Scientist: What surface does this 63-residue minibinder cover on its target, a reverse transcriptase-like protein from the Terrabacteria group?

Target: MPDCLVFYVDAALDRYGRAGCGLAVFFQGRPLYTESFGFAHEGGSAQLEAHICAAALELAASRWPLYRVVVRTDCAPVVRSREPSSDSFRAAIDEVRARIRRGQRVVRYISRKANPAHDLAREGLKMFLRQGMEAAA

Starting binder: MKKLPKLLEYIILFILESSGDNGQNVRITENPDGTIIVRFSKEPISKEEKEELIKFVEEQLKE

In silico complex, binder last:
Amino acid sequence: MPDCLVFYVDAALDRYGRAGCGLAVFFQGRPLYTESFGFAHEGGSAQLEAHICAAALELAASRWPLYRVVVRTDCAPVVRSREPSSDSFRAAIDEVRARIRRGQRVVRYISRKANPAHDLAREGLKMFLRQGMEAAA
Amino acid sequence: MKKLPKLLEYIILFILESSGDNGQNVRITENPDGTIIVRFSKEPISKEEKEELIKFVEEQLKE
Repeated sequence: MPDCLVFYVDAALDRYGRAGCGLAVFFQGRPLYTESFGFAHEGGSAQLEAHICAAALELAASRWPLYRVVVRTDCAPVVRSREPSSDSFRAAIDEVRARIRRGQRVVRYISRKANPAHDLAREGLKMFLRQGMEAAA
Repeated sequence: MKKLPKLLEYIILFILESSGDNGQNVRITENPDGTIIVRFSKEPISKEEKEELIKFVEEQLKE
């Protein structure tokens, strides 16, 4: 839809509790806004991806309230989960579903290879790793 | 003070507002070079710390 904003989101999580997050916002095929950052994260990747989707919906409602929005994620459980498998994932999914119900917002699947936020998430993780190394020095 | 990415600010708020439901909390620290490190963990925080963090992040969102 030509007046639809597309929010691409992704997360990269290593086995040591470090995460990167990527966001790329497109309108009519052109990139408008990107974010790339890292943080420490104790928890599962699906729960993190659900929180990122809910946050993207809230950012969209705040900054672009008059636009229809599609959030695209490569986390199938966020898109297709009918019954969350854990309490923390359930809480995150409930935030996504509540925001979908508020307006012209949807969350849809995209493969990792097609997701422009994938490289942004990996760069965010790399930046976070560098920050940790410099602080330890 | 350096600004947090906007998406991260919303993630922080969601976790703080639901911390009793999902068992996660947030700690924010500042490196000597001014960069901000955010950590999501199950380490408990007091109600007072939670309220201070929410106000901090809400102030950041206004920018």

Colleague: The binder's first helix lies across a largely hydrophobic patch of target strands and helix, including F37, I52 and A55. Its second strand pairs with the target's backbone at A40 and E42. All structures and binding outcomes here are computed, not measured. Each variant is compared with the template, the best design so far.

Scientist: Is it correct to say that R39K outperforms the starting template?

Colleague: No, predicted binding is on par, so the template stays. On the binder's strand, lysine keeps arginine's packing against target A40 and adds a salt bridge to target E42, but binder K42 loses its backbone hydrogen bond there.

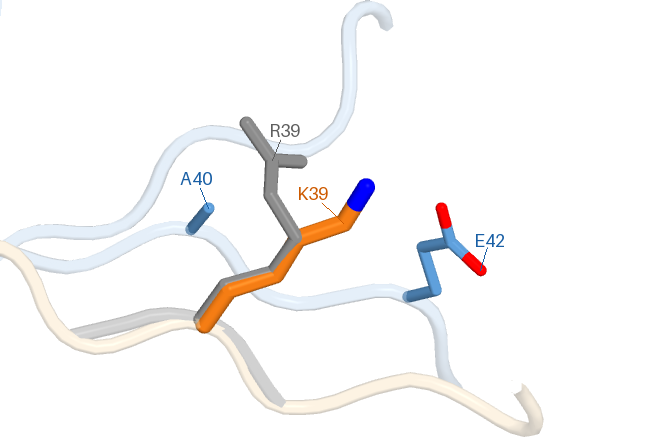
R39K beside target A40 and E42, with the old side chain gray, the new one orange and target residues blue. Here and below, any dashes link polar atoms that lie close in one sampled model; some don't hold up in repeat predictions, and the text doesn't count them.

Scientist: Could F40A weaken the interaction?

Colleague: Yes, it likely does, and it is dropped. Alanine preserves the strand's backbone hydrogen bonds and touches target H41, but loses the packing on target F39. A methyl group is probably too little to cover that ring.

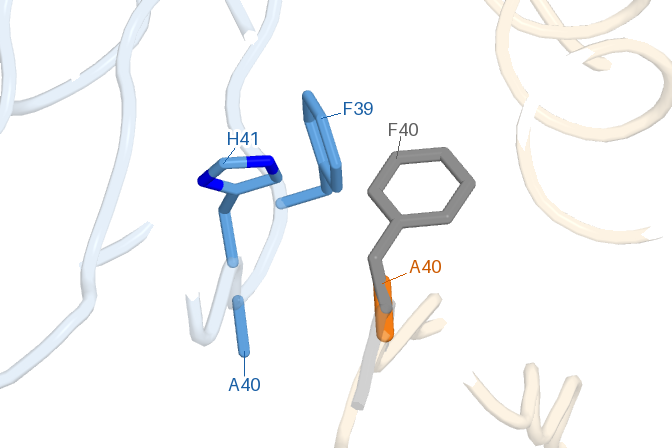
F40A with target F39, A40 and H41.

Scientist: Which binds more tightly, L7F or the template?

Colleague: L7F is predicted to, and becomes the template. In the binder's first helix, leucine already contacts target L23, F37, A55 and A56. Phenylalanine keeps these and reaches V9, C21 and I52, apparently filling the hydrophobic pocket more completely.

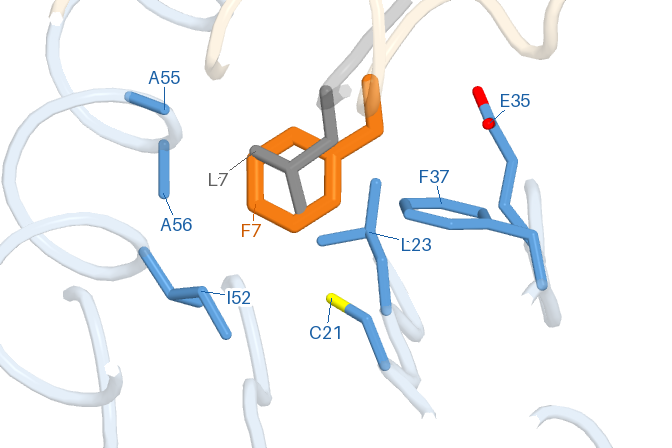
L7F among target C21, L23, F37, I52, A55 and A56.

Scientist: Does R39K leave binding intact on this template?

Colleague: Yes, predicted binding is essentially untouched, and arginine stays. Either positive side chain packs on target A40 and forms a salt bridge with E42.

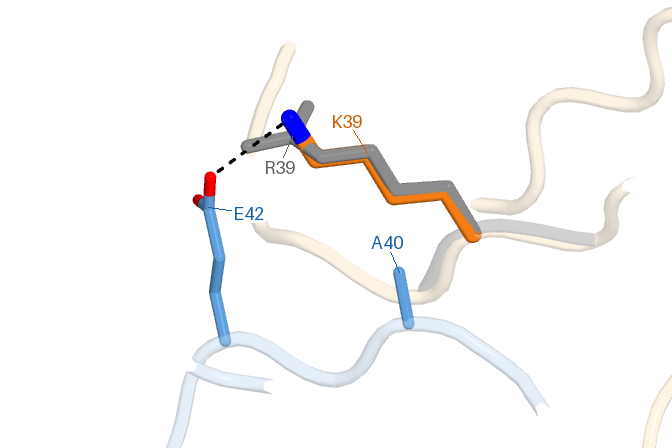
R39K next to target A40 and E42.

Scientist: Would it be correct to say F7Y+L8Y beats the template?

Colleague: No, it is predicted to bind far worse and is discarded. Both tyrosines gain hydrogen bonds to the target's backbone, but binder Y7 loses target V9, and binder K6 loses its backbone bond to target E35. Burying a hydroxyl in that pocket may be costly, though L8Y could also be responsible.

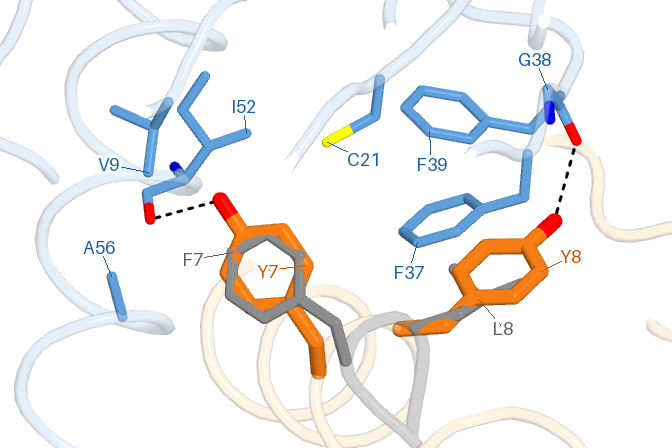
F7Y+L8Y with target V9, C21, F37, G38, F39 and I52.

Scientist: Might I11V+K42E weaken binding?

Colleague: Yes, it likely does, so the template holds. The shorter helix residue V11 keeps target A55 but loses F37. In the binder's loop, position 42 loses its backbone bond to target E42, perhaps through charge repulsion. Either change could matter.

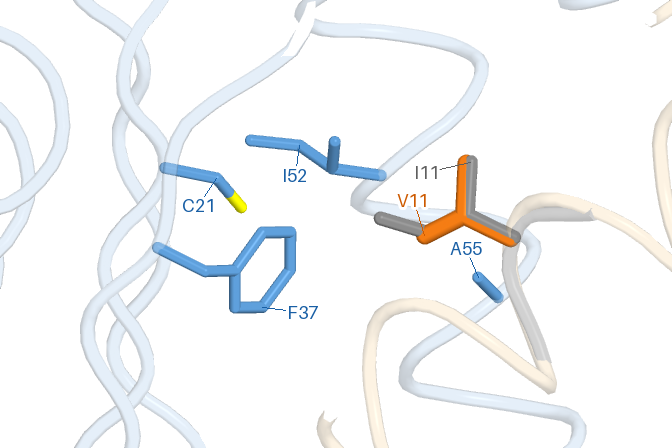
I11V near target C21, F37, I52 and A55.

Scientist: How does I11V+D21E compare with the template?

Colleague: The template is predicted to bind far more tightly and stays. Valine again loses target F37. Binder D21 sits near the like-charged target E95, whereas glutamate makes no lasting contact, and binder N31 loses target A135. These changes don't clearly explain so large a drop.

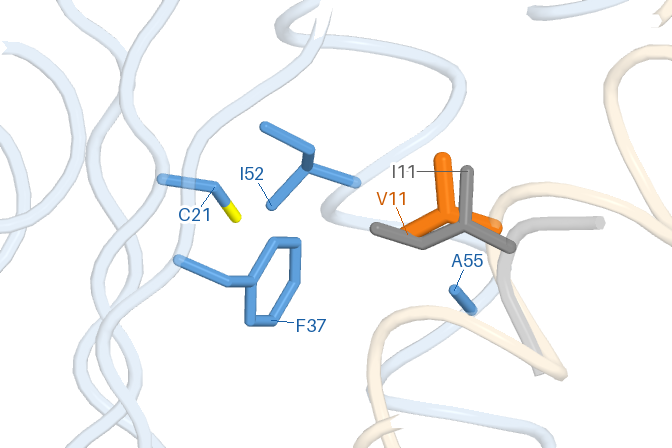
I11V amid target C21, F37, I52 and A55.

Scientist: Does binding survive F7V+N22E?

Colleague: Yes, it is predicted to be about the same, and the template is unchanged. Valine gives up much of the pocket, though binder I11 picks up target H51 and I52, which may compensate. Binder position 22 trades a backbone bond to target Q47 for packing on S88, near the like-charged D87.

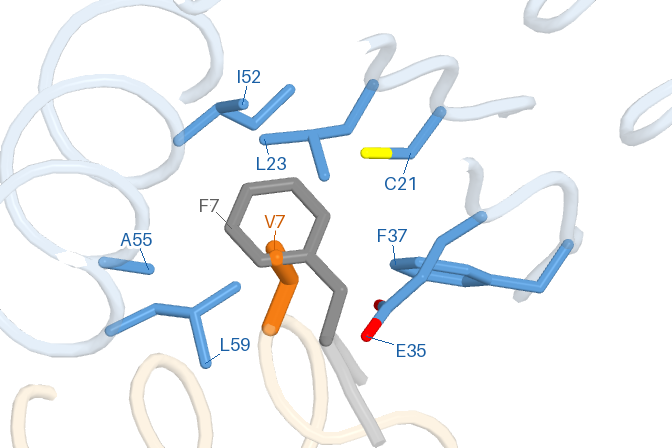
F7V with target L23, E35, F37, I52 and A55.

Scientist: Is it fair to say I11Y+R39F+F40T outperforms the template?

Colleague: No, it underperforms in the prediction and is set aside. Binder Y11 reaches target F39, H51 and I52, and binder T40 adds hydrogen bonds. However, R39F removes the salt bridge to target E42, and binder F7 loses target V9 and C21, possibly displaced by the bulky tyrosine.

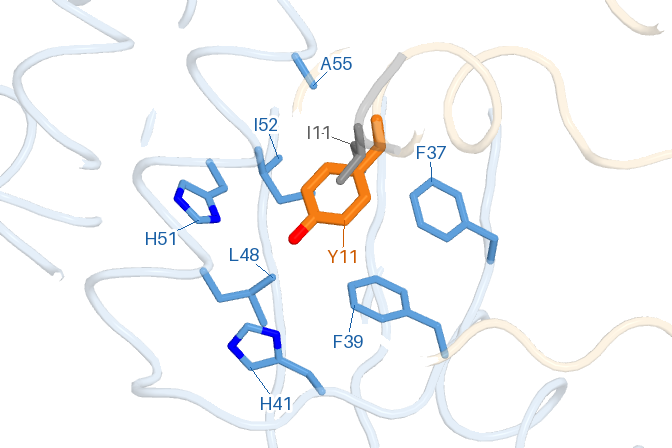
I11Y against target F37, F39, H51, I52 and A55.

Scientist: Could Q24I+S41A weaken the interaction?

Colleague: Yes, that is expected, so neither is kept. The binder's loop residue Q24 hydrogen-bonds to target E42's backbone, which isoleucine's side chain cannot do, and I24 only grazes target Q47 and H51. Binder A41 also has little contact with E42. This polar edge probably suits polar partners.

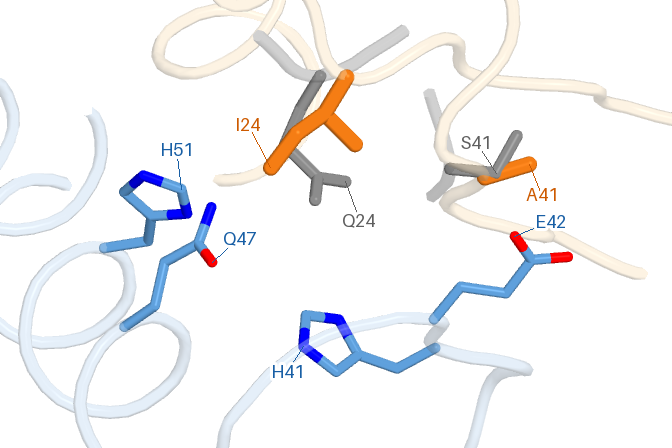
Q24I+S41A near target H41, E42, Q47 and H51.

Scientist: Which binds more tightly, I11V+F40L or the template?

Colleague: The template, by a wide predicted margin, so it stays. The variant has no reliable modelled placement, leaving no new contacts to interpret. It alters hydrophobic packing in both the binder's helix and its strand, which may be too disruptive.

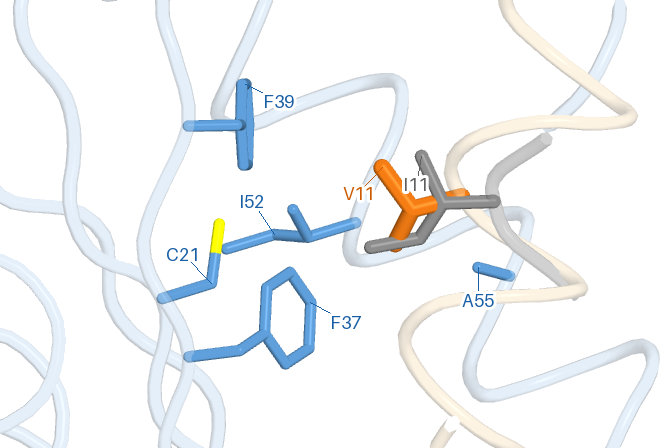
I11V with target C21, F37, F39, I52 and A55.

Scientist: Does F14I+I37E leave binding intact?

Colleague: Yes, and predicted binding improves, making this the template. In the helix, I14 keeps target H51, A54 and E95, and exchanges R99 for A55. Binder Y10 and I11 gain target A55 and I52, so the smaller side chain may let the helix settle. On the strand, E37 packs on target F128 as isoleucine does. Neither substitution can be credited alone.

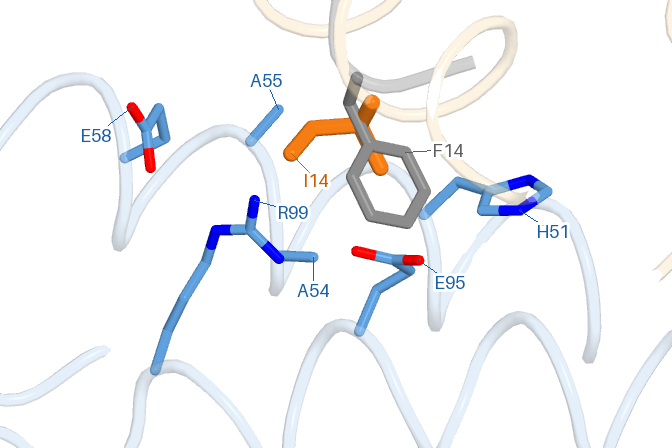
F14I among target H51, A54, A55, E95 and R99.

Scientist: Is it correct that F7M+I11L+F40Y outperforms this template?

Colleague: No, predicted binding is far worse, and it is discarded. Binder M7 loses target V9, although L11 gains target F39 and H51. Binder Y40 loses the backbone bonds to target A40 and E42, and binder R39 loses its salt bridge. Disrupted strand pairing is a plausible cause.

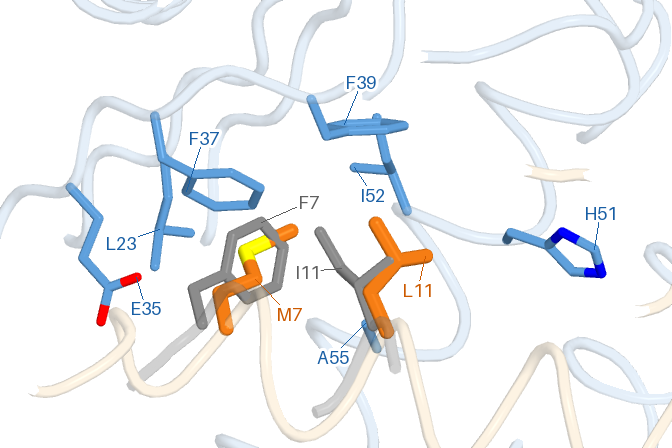
F7M+I11L with target L23, F37, F39, H51, I52 and A55.

Scientist: Could N22T+R39K+F40V weaken binding?

Colleague: Unlikely; it should strengthen it, and all three enter the template. Binder T22 packs on target S88, where asparagine has no stable contact. Binder V40 keeps the backbone bonds and packing on target F39 and H41, and its branched shape suits a strand. Binder K39 lacks the salt bridge. Since R39K alone is neutral on earlier templates, the other two seem likelier contributors.

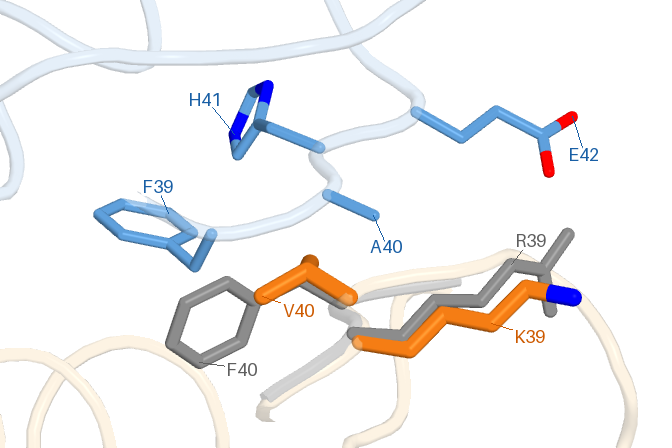
F40V and R39K along target F39, A40, H41 and E42.

Scientist: Between K6I+F7M+S18H and the template, which binds more tightly?

Colleague: The template is expected to, and it stays. Binder I6 keeps the backbone bond to target E35, but M7 loses target V9 and C21. Further along the helix, H18 touches target A92 and gives up serine's hydrogen bond to H51. Either loss could contribute.

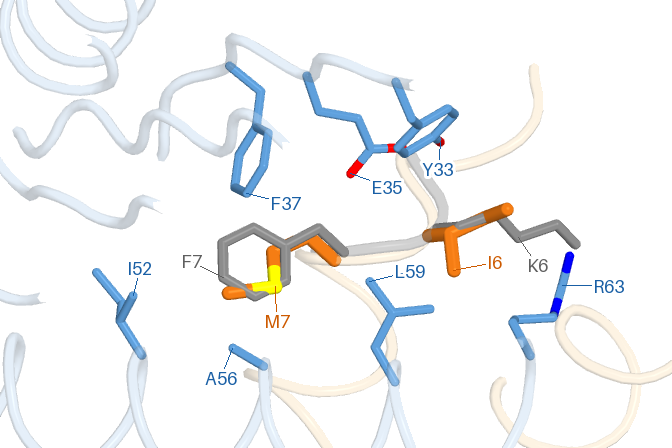
F7M and K6I near target Y33, E35, F37, I52 and A56.

Scientist: Does I36H+S41Y leave binding intact?

Colleague: Yes, it is essentially unchanged in the prediction, so neither is adopted. Binder position 36 goes from brushing target Q131 to no lasting contact, while Y41 packs on target E42, which serine only skims. Both strand positions seem peripheral.

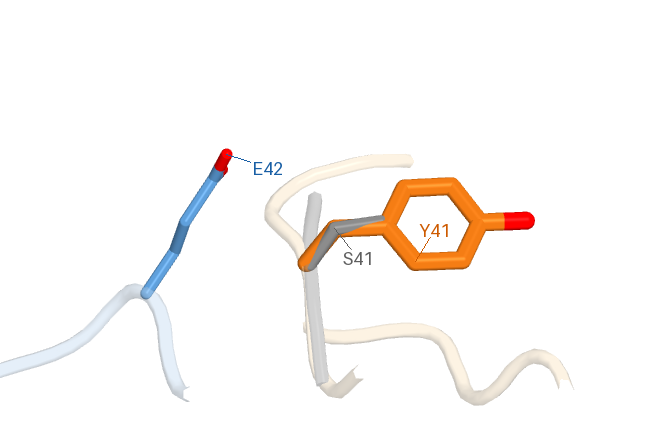
S41Y beside target E42.

Scientist: Which design is best overall?

Colleague: The one carrying L7F+F14I+N22T+I37E+R39K+F40V. It is predicted to bind far better than the start, with a confidently modelled interface.

Final binder: MKKLPKFLEYIILIILESSGDTGQNVRITENPDGTIEVKVSKEPISKEEKEELIKFVEEQLKE

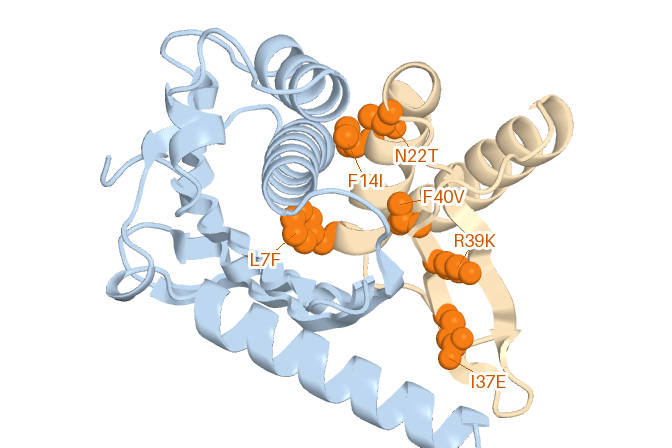
The final complex, with the target pale blue, the binder pale orange and side chains that differ from the start as orange spheres.

Scientist: What does this target want from a binder?

Colleague: The predictions favor a hydrophobic helix face beside a paired strand. Phenylalanine at binder position 7 fills the pocket by target V9, C21 and L23, although valine is tolerated alongside N22E. Binder L8, Y10, I11 and I14 cover the surrounding surface. On the strand, position 40 suits valine or phenylalanine against target F39, and position 39 accepts lysine or arginine. Polar S18 and Q24 supply hydrogen bonds to target H51 and E42.

The predictions argue against alanine at binder position 40 and against disturbing the strand pairing. They also disfavor tyrosine or methionine at 7, replacing I11, and losing those polar contacts, though these changes appear only in combinations.